The binder covers a surface of aspartate/glutamate leucyltransferase made of several strands, the loops around them and parts of neighboring helices. It is a 65-residue minibinder that meets this surface mainly with its own strands.

Target sequence: MAIDSKPHDDLQLFKTNLHPCGYWPDRWASDLVMDPNDPRLGAIYPQTLAWGFRRSGNLLYRPHCEHCNACVPVRVNVNAFVPNRSQRRCLARNATLVTRIVPAERNAEQLSLYRRYLHQRHPDGGMDGHGAIEFDQFLIGPWGYGRFMEIREPATNGTPGQLLAVAVTDLTHQALSAVYTFYEPNAAARGLGTLAILHQIHWAQREQRPYLYLGYWIKDHFKMDYKRRFQKLEIYDGYRWRPFSTTYPTTHTL

Starting binder: MLKIKVKDGDELEVFSMHKGDLTEYIVVYKGKYIGNFVAFRGDITEEELEEIAKEKFEEYIEKNK

Predicted complex (target, then binder):
Amino acid sequence: MAIDSKPHDDLQLFKTNLHPCGYWPDRWASDLVMDPNDPRLGAIYPQTLAWGFRRSGNLLYRPHCEHCNACVPVRVNVNAFVPNRSQRRCLARNATLVTRIVPAERNAEQLSLYRRYLHQRHPDGGMDGHGAIEFDQFLIGPWGYGRFMEIREPATNGTPGQLLAVAVTDLTHQALSAVYTFYEPNAAARGLGTLAILHQIHWAQREQRPYLYLGYWIKDHFKMDYKRRFQKLEIYDGYRWRPFSTTYPTTHTL
Amino acid sequence: MLKIKVKDGDELEVFSMHKGDLTEYIVVYKGKYIGNFVAFRGDITEEELEEIAKEKFEEYIEKNK
């Protein structure tokens, strides 16, 4: 019996037109985007992480800039990870906080935290309704991999503790992916972003997944360079995963 | 994802992704990428998004006559 391959079984990749870069002023960017209507995306998504793709909602993309390779896919090899002194201090500072893994389902407390976080990080942007629909579309995603890791102050006398952070995490058969983390701006001194990643690494270890994907590292970018601080970081050079080196060359030409 | 009605019962689909301080919008028509645009995150209204997406559609149709 011949396999009846439908004419549309090939996965389509779109290369977007040039647009301003979202990370560097005066640079131009383009992306490779998988056809968002292909019904196979949910099945292939876990493997696409190893090819340097990320999700934004149901959209699978990777940077594909003609004259710039600054966005470097990175992951942590969690089996060999041991926290350094600074990371151990971060864990100790936050030892009373409670971490819970819950279904990726929106509630009002999470949405309110999300809105406070975005307001602080993008003060020049309009404050539209980053409403429930946007939250669900971007953070939860359509394929059932999503989990929320909540980080809270401990409960006091039956009163639930304050929600301090949500780490949106995809749990796949092969890895965890840190999709997006948002946290209480007034608690920034706790190092909640770092704490979330440390807890995600421990979570991957408990689930016997060898990797935590951290999206893209951008050398010397004030929001994106911090990822280089995690031990056992690996980078994707377009062909294979390699141990991270602070001397890894990135280039940009006009 | 936003669905936008155009002529003859066809629809545009607009997808978005956050890229640093910007949101990139991807316009798809009948399974084809036909254009993109960016705005500051949270800055664009649904009406503005529809207007820009329809401009991309009209450009696409004109080029493919």
């Amino acid at each position: 019996m011949a396999i009846d391959s439908k004419p549309h079984d090939d996965l389509q990749l779109f290369k977007t037109n040039l647009h301003p870069c979202g990370y560097w002023p005066d640079r131009w960017a383009s992306d490779l985007v998988m056809d968002p209507n292909d019904p196979r995306l949910g099945a292939i998504y876990p493997q696409t992480l190893a090819w340097g793709f990320r999700r934004s909602g149901n959209l699978l993309y990777r940077p594909h800039c003609e004259h710039c390779n600054a966005c470097v896919p990175v992951r942590v090899n969690v089996n060999a990870f041991v926290p350094n002194r600074s990371q151990r201090r971060c864990l100790a500072r936050n030892a009373t906080l409670v971490t819970r893994i819950v279904p990726a389902e929106r509630n009002a407390e999470q949405l309110s935290l999300y809105r406070r976080y975005l307001h602080q990080r993008h003060p020049d942007g309009g404050m539209d309704g980053h409403g429930a629909i946007e939250f669900d579309q971007f953070l939860i995603g359509p394929w059932g991999y999503g989990r929320f890791m909540e980080i809270r102050e401990p409960a006091t006398n039956g009163t639930p503790g304050q929600l301090l952070a949500v780490a949106v995490t995809d749990l796949t058969h092969q890895a965890l992916s840190a999709v997006y983390t948002f946290y209480e701006p007034n608690a920034a001194a706790r190092g909640l972003g770092t704490l979330a990643i440390l807890h995600q690494i421990h979570w991957a270890q408990r689930e016997q997944r060898p990797y935590l994907y951290l999206g893209y590292w951008i050398k010397d970018h004030f929001k994106m360079d911090y990822k280089r601080r995690f031990q056992k970081l690996e980078i994707y050079d377009g062909y294979r995963w390699r141990p991270f080196s602070t001397t890894y060359p990135t280039t940009h030409t006009l | 994802m936003l669905k936008i009605k155009v002529k003859d019962g066809d629809e545009l689909e607009v997808f978005s992704m956050h890229k640093g301080d910007l949101t990139e919008y991807i316009v798809v028509y009948k399974g084809k990428y036909i254009g993109n645009f960016v705005a500051f995150r949270g800055d664009i209204t649904e009406e503005e998004l529809e207007e820009i997406a329809k401009e991309k559609f009209e450009e696409y149709i004109e080029k493919n006559k």

Each effect described here reflects how a model rates a predicted interface, so structures and outcomes are computed, not measured. Mutations are always in the binder, and each variant is made from and compared with the incumbent, the best design so far.

## Positions 19, 20 and 43

What do K19M, G20P and D43E do together?

Predicted binding is weaker, and the starting design stays. Binder K19 forms a salt bridge with target D31 and rests against target Y61. Methionine cannot keep that charge pairing, and proline may strain the adjoining loop, but the variant has no reliable placement to confirm either idea.

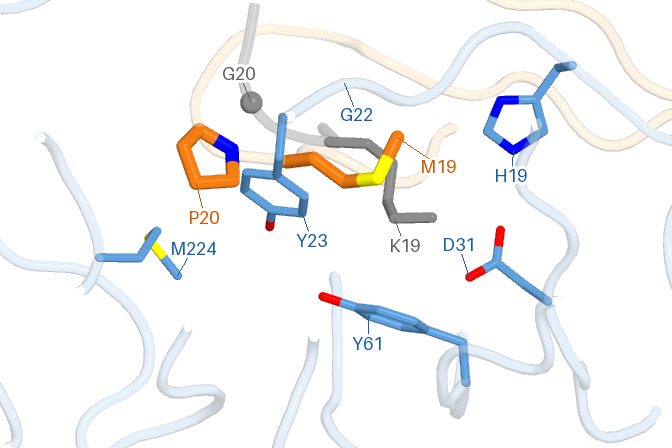
K19M and G20P near target G22, Y23, D31 and Y61, with old side chains gray, new ones orange and target residues blue. Only one of the repeated predictions is pictured each time, with dashes for its possible hydrogen bonds; the description keeps to bonds found in a majority of the models.

## Position 31

How does G31W fare?

It ranks worse and is dropped. This loop glycine only grazes target F14 and D35. The loop may need glycine's flexibility or small size, though the modelled complex is too uncertain to tell.

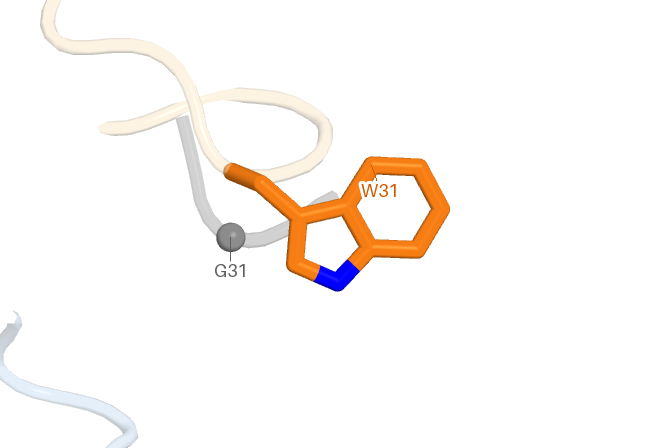
G31W, with no target residue near enough to be drawn.

## Positions 13, 21 and 42

What follows from E13D, D21I and G42L?

The set is expected to hurt and is not kept. In the incumbent, binder E13 hydrogen-bonds to target N37, while binder D21 bonds to target H122 and pairs with target K223. Isoleucine cannot make those side-chain interactions, but without a dependable pose no single mutation can be blamed.

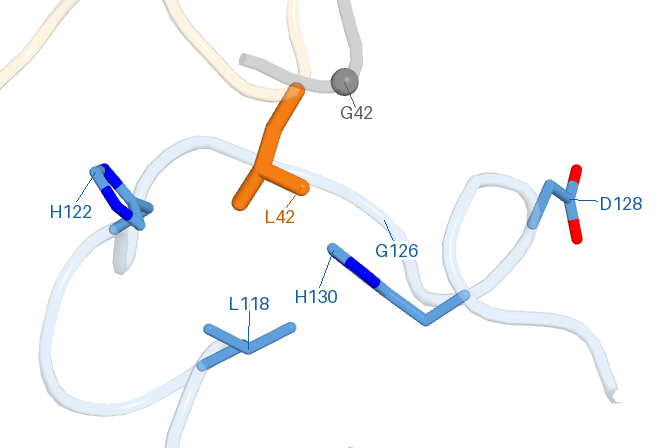
G42L among target L118, H122, G126, D128 and H130.

## Position 24

What does E24L change?

Predicted binding is far stronger, and this variant becomes the incumbent. The glutamate, on the third strand, hydrogen-bonds to target H19 but sits near the likewise negative target D31. Leucine still packs against H19, so relief from repulsion and a good nonpolar fit probably outweigh the lost bond. Binder R41 also gains hydrogen bonds to target H122 and G126.

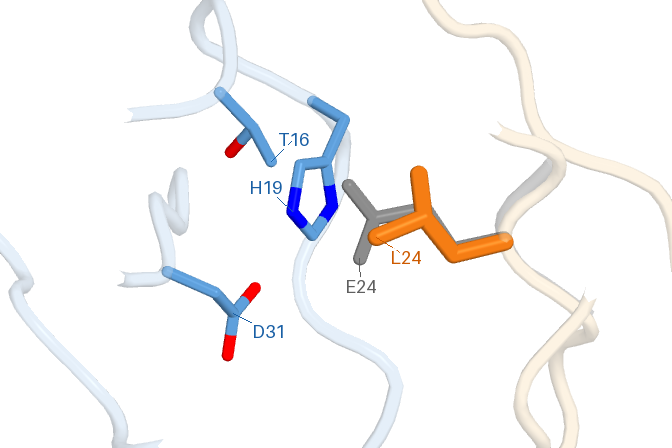
E24L beside target T16, H19 and D31.

## Positions 17, 20 and 36

Where do M17N, G20N and N36Q leave the design?

It ranks about the same, so the incumbent stays. Binder N17 bonds to target D31, binder N20 to target G22 and K223, and binder Q36 reaches the backbone of target L18. Packing against target L59 and V33 disappears, as does binder D21's backbone bond to target G22. The gains and losses may cancel.

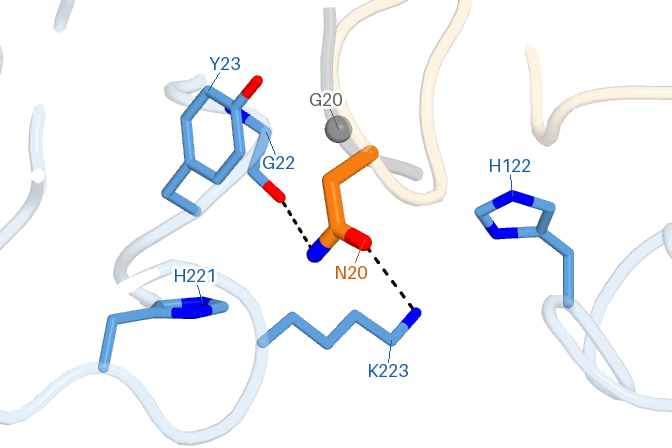
G20N with target G22, Y23, H122, H221 and K223.

## Positions 28, 33 and 49

What comes of V28L, Y33H and L49I?

They are predicted to improve binding, and all are carried forward. The longer binder L28 settles against target F14 and P36, where valine hardly reaches the surface. Binder H33 keeps tyrosine's packing with target F14 and T16 but loses its bonds to target N17, and helix position 49 makes no lasting contact. Fuller nonpolar coverage is a plausible cause, though no mutation is isolated.

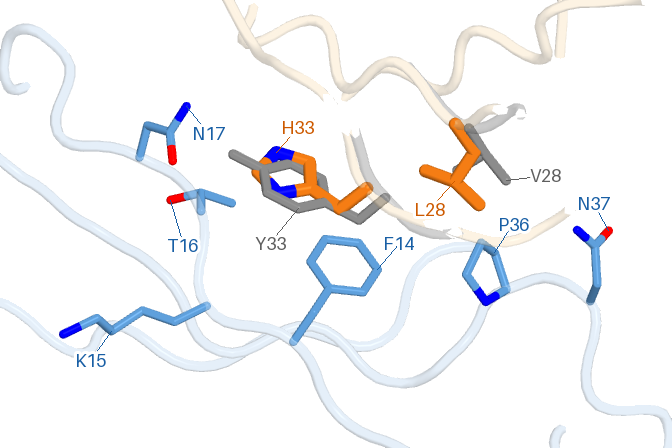
Y33H and V28L near target F14, T16, N17 and P36.

## Positions 17, 23 and 46

How do M17L, T23V and E46Q compare with the incumbent?

The variant ranks worse and is set aside. Leucine touches target L59 and Y61 as methionine does, and the other sites have little or no target contact. The cost may be indirect: binder S16, H18 and K19 lose contacts with target F138, E134 and Y61, respectively.

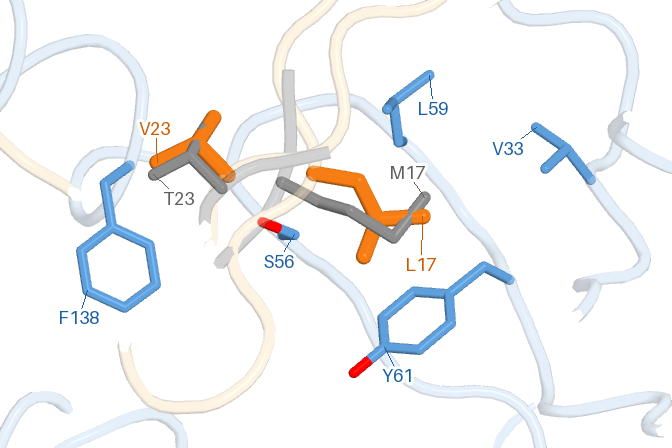
M17L and T23V with target V33, S56, L59, Y61 and F138.

## Position 24 again

What happens with L24N?

It is predicted to impair binding, so leucine stays. Asparagine still lies against target H19, while binder S16 loses touch with target F138. Since both side chains are neutral, leucine's nonpolar character seems to matter beyond its lack of charge.

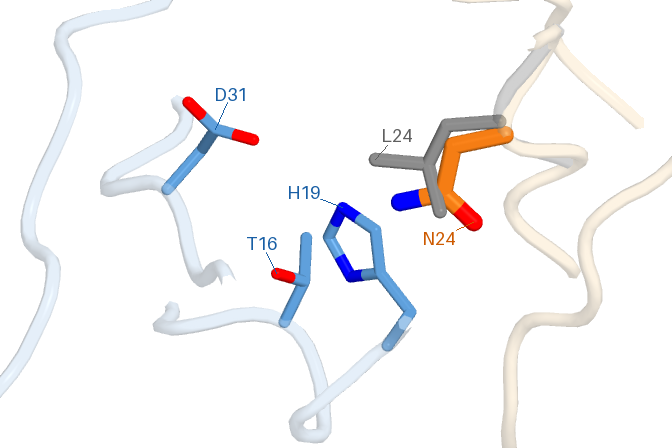
L24N beside target T16, H19 and D31.

## Positions 22, 24 and 33

What is the effect of L22A, L24I and H33F?

Predicted binding is far weaker, and none is kept. The incumbent's L22 and L24 cover target H19, P20 and G22, and its H33 meets target F14 and T16. Shortening one leucine and reshaping the other could loosen that cover, but the variant cannot be placed with confidence.

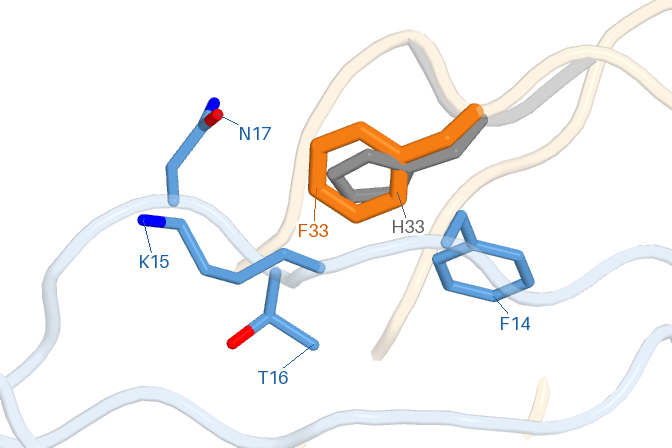
H33F near target F14, K15, T16 and N17, with the variant laid onto the incumbent's pose.

## Position 20

How does the design respond to G20K?

It ranks far worse, so glycine remains. Where glycine only brushes the target, lysine lies against target K223 and close to target R121, which suggests repulsion between positive charges. Neighboring binder D21 also loses its backbone bond to target G22.

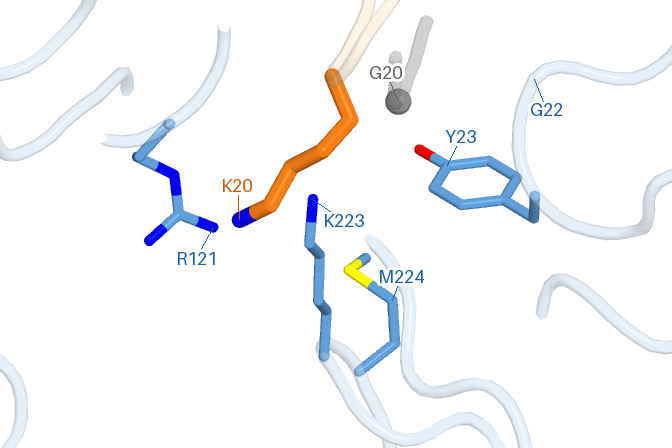
G20K among target G22, Y23, R121, K223 and M224.

## Positions 28, 40 and 41

What do L28E, F40W and R41K bring?

They are expected to hurt greatly and are discarded. No trustworthy pose emerges, so the reasons are tentative. Glutamate puts charge by nonpolar target F14 and P36, tryptophan adds bulk near target D124, and lysine may not reproduce arginine's contacts with target Y114 and H122.

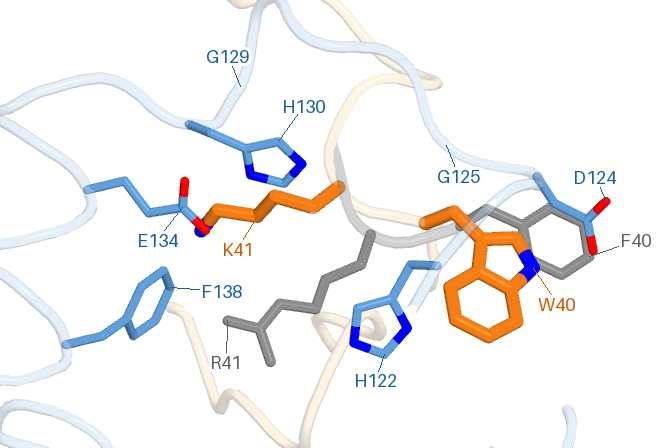
R41K and F40W near target H122, D124 and G125, with the variant overlaid on the incumbent's pose.

## Position 23

What does T23V do alone?

Predicted binding is weaker, and threonine stays. Neither residue steadily touches the target, yet binder S16, H18 and R41 lose contacts with target F138, E134 and H122, respectively. The first two losses also accompany T23V in the earlier combination, suggesting that threonine helps position the neighboring strand.

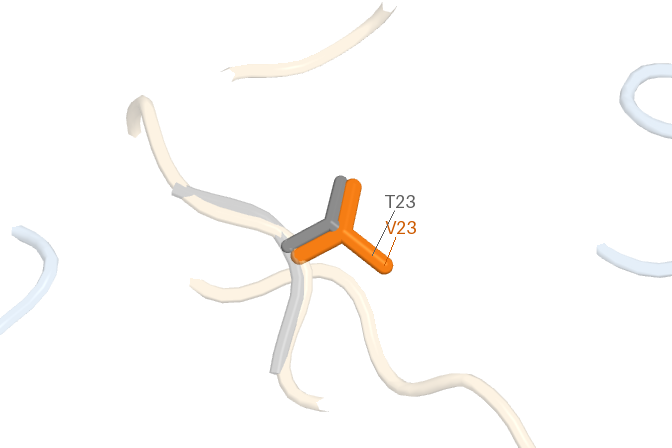
T23V, with no target residue within drawing distance.

## Another residue at 24

How does L24F rank?

Far worse, which leaves leucine in place. Leucine's fit against target H19 gives way to a complex with no reliable arrangement. Phenylalanine is also nonpolar, so its larger, rigid ring is the likely problem.

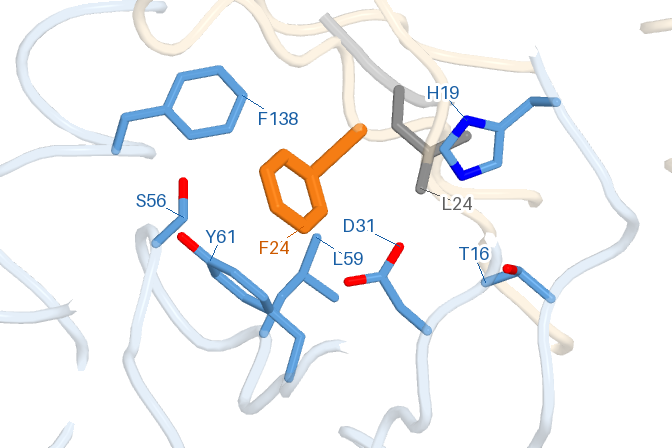
L24F with target T16, H19, D31, L59 and Y61.

## Positions 13, 40 and 60

What results from E13Q, F40V and Y60W?

Together they are expected to help, and the variant becomes the incumbent. Glutamine keeps the hydrogen bond to target N37 without a charge. Valine gives up phenylalanine's packing against target D124 and just skims target G125, while helix position 60 has no steady contact before or after. These contacts do not explain the gain.

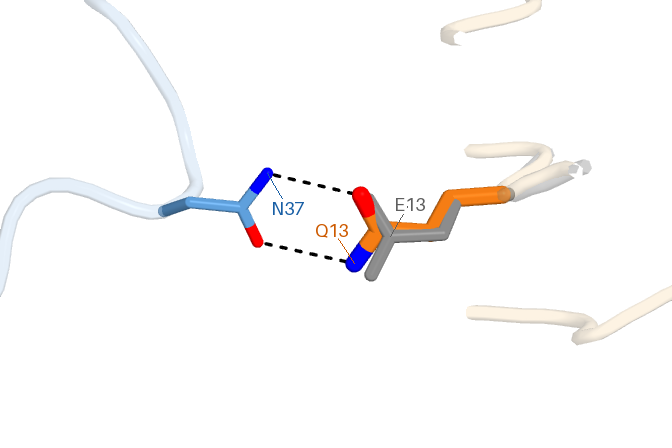
E13Q beside target N37.

## Positions 13, 20 and 21

What about Q13V, G20Y and D21L?

They are predicted to impair binding severely and are not kept. Tyrosine reaches target Y23, H122, H221, F222 and K223, but valine loses the bond to target N37 and leucine the salt bridge to target K223. The added packing apparently cannot offset those losses, or the ring itself may strain the loop.

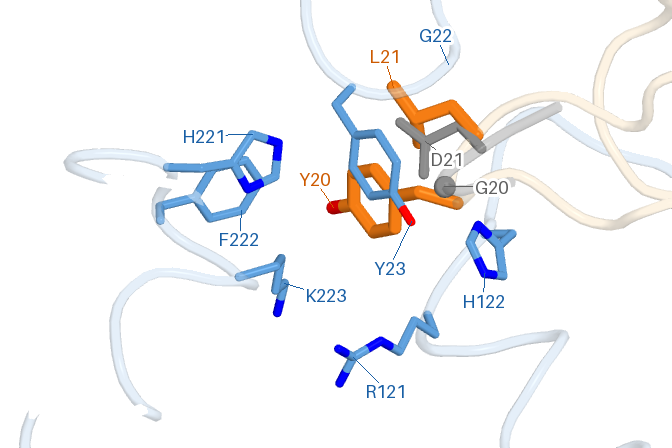
G20Y and D21L among target G22, Y23, H122, H221, F222 and K223.

## What the target wants

The best design carries E13Q, E24L, V28L, Y33H, F40V, L49I and Y60W. It ranks far better than the start, and its interface is confidently predicted.

Final binder: MLKIKVKDGDELQVFSMHKGDLTLYIVLYKGKHIGNFVAVRGDITEEEIEEIAKEKFEEWIEKNK

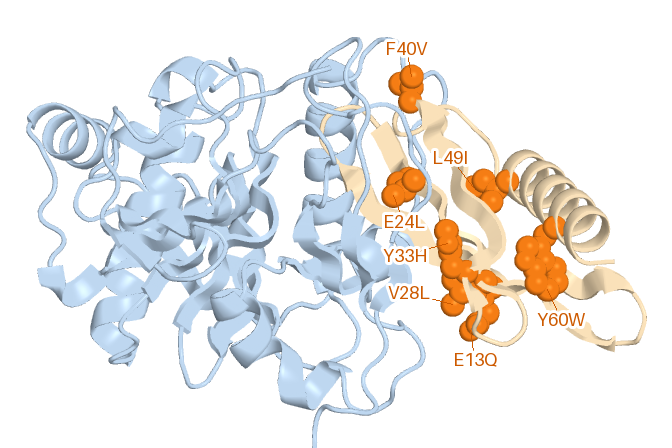
The whole final complex, with the target pale blue, the binder pale orange and side chains that differ from the start as orange spheres.

The predictions favor a largely nonpolar sheet face. Binder L22, L24 and V38 cover the target loop around H19 and P20. Binder I26, L28 and H33 gather around target F14, while binder F15 and M17 share target L59. The clearest preference is for leucine at binder position 24, ahead of glutamate, asparagine and phenylalanine.

Around that face, the favored designs keep polar partners: binder K19 with target D31, binder D21 with target K223, binder Q13 with target N37, binder H18 with target E134, binder N36 with the backbone of target N17, and binder R41 with target Y114. None of these is tested by a single mutation.

The predictions also favor retaining binder G20, G31 and T23, despite their sparse or absent target contact. They disfavor like charges near target D31 or R121, bulky replacements for those loop glycines, and trading polar partners for extra packing.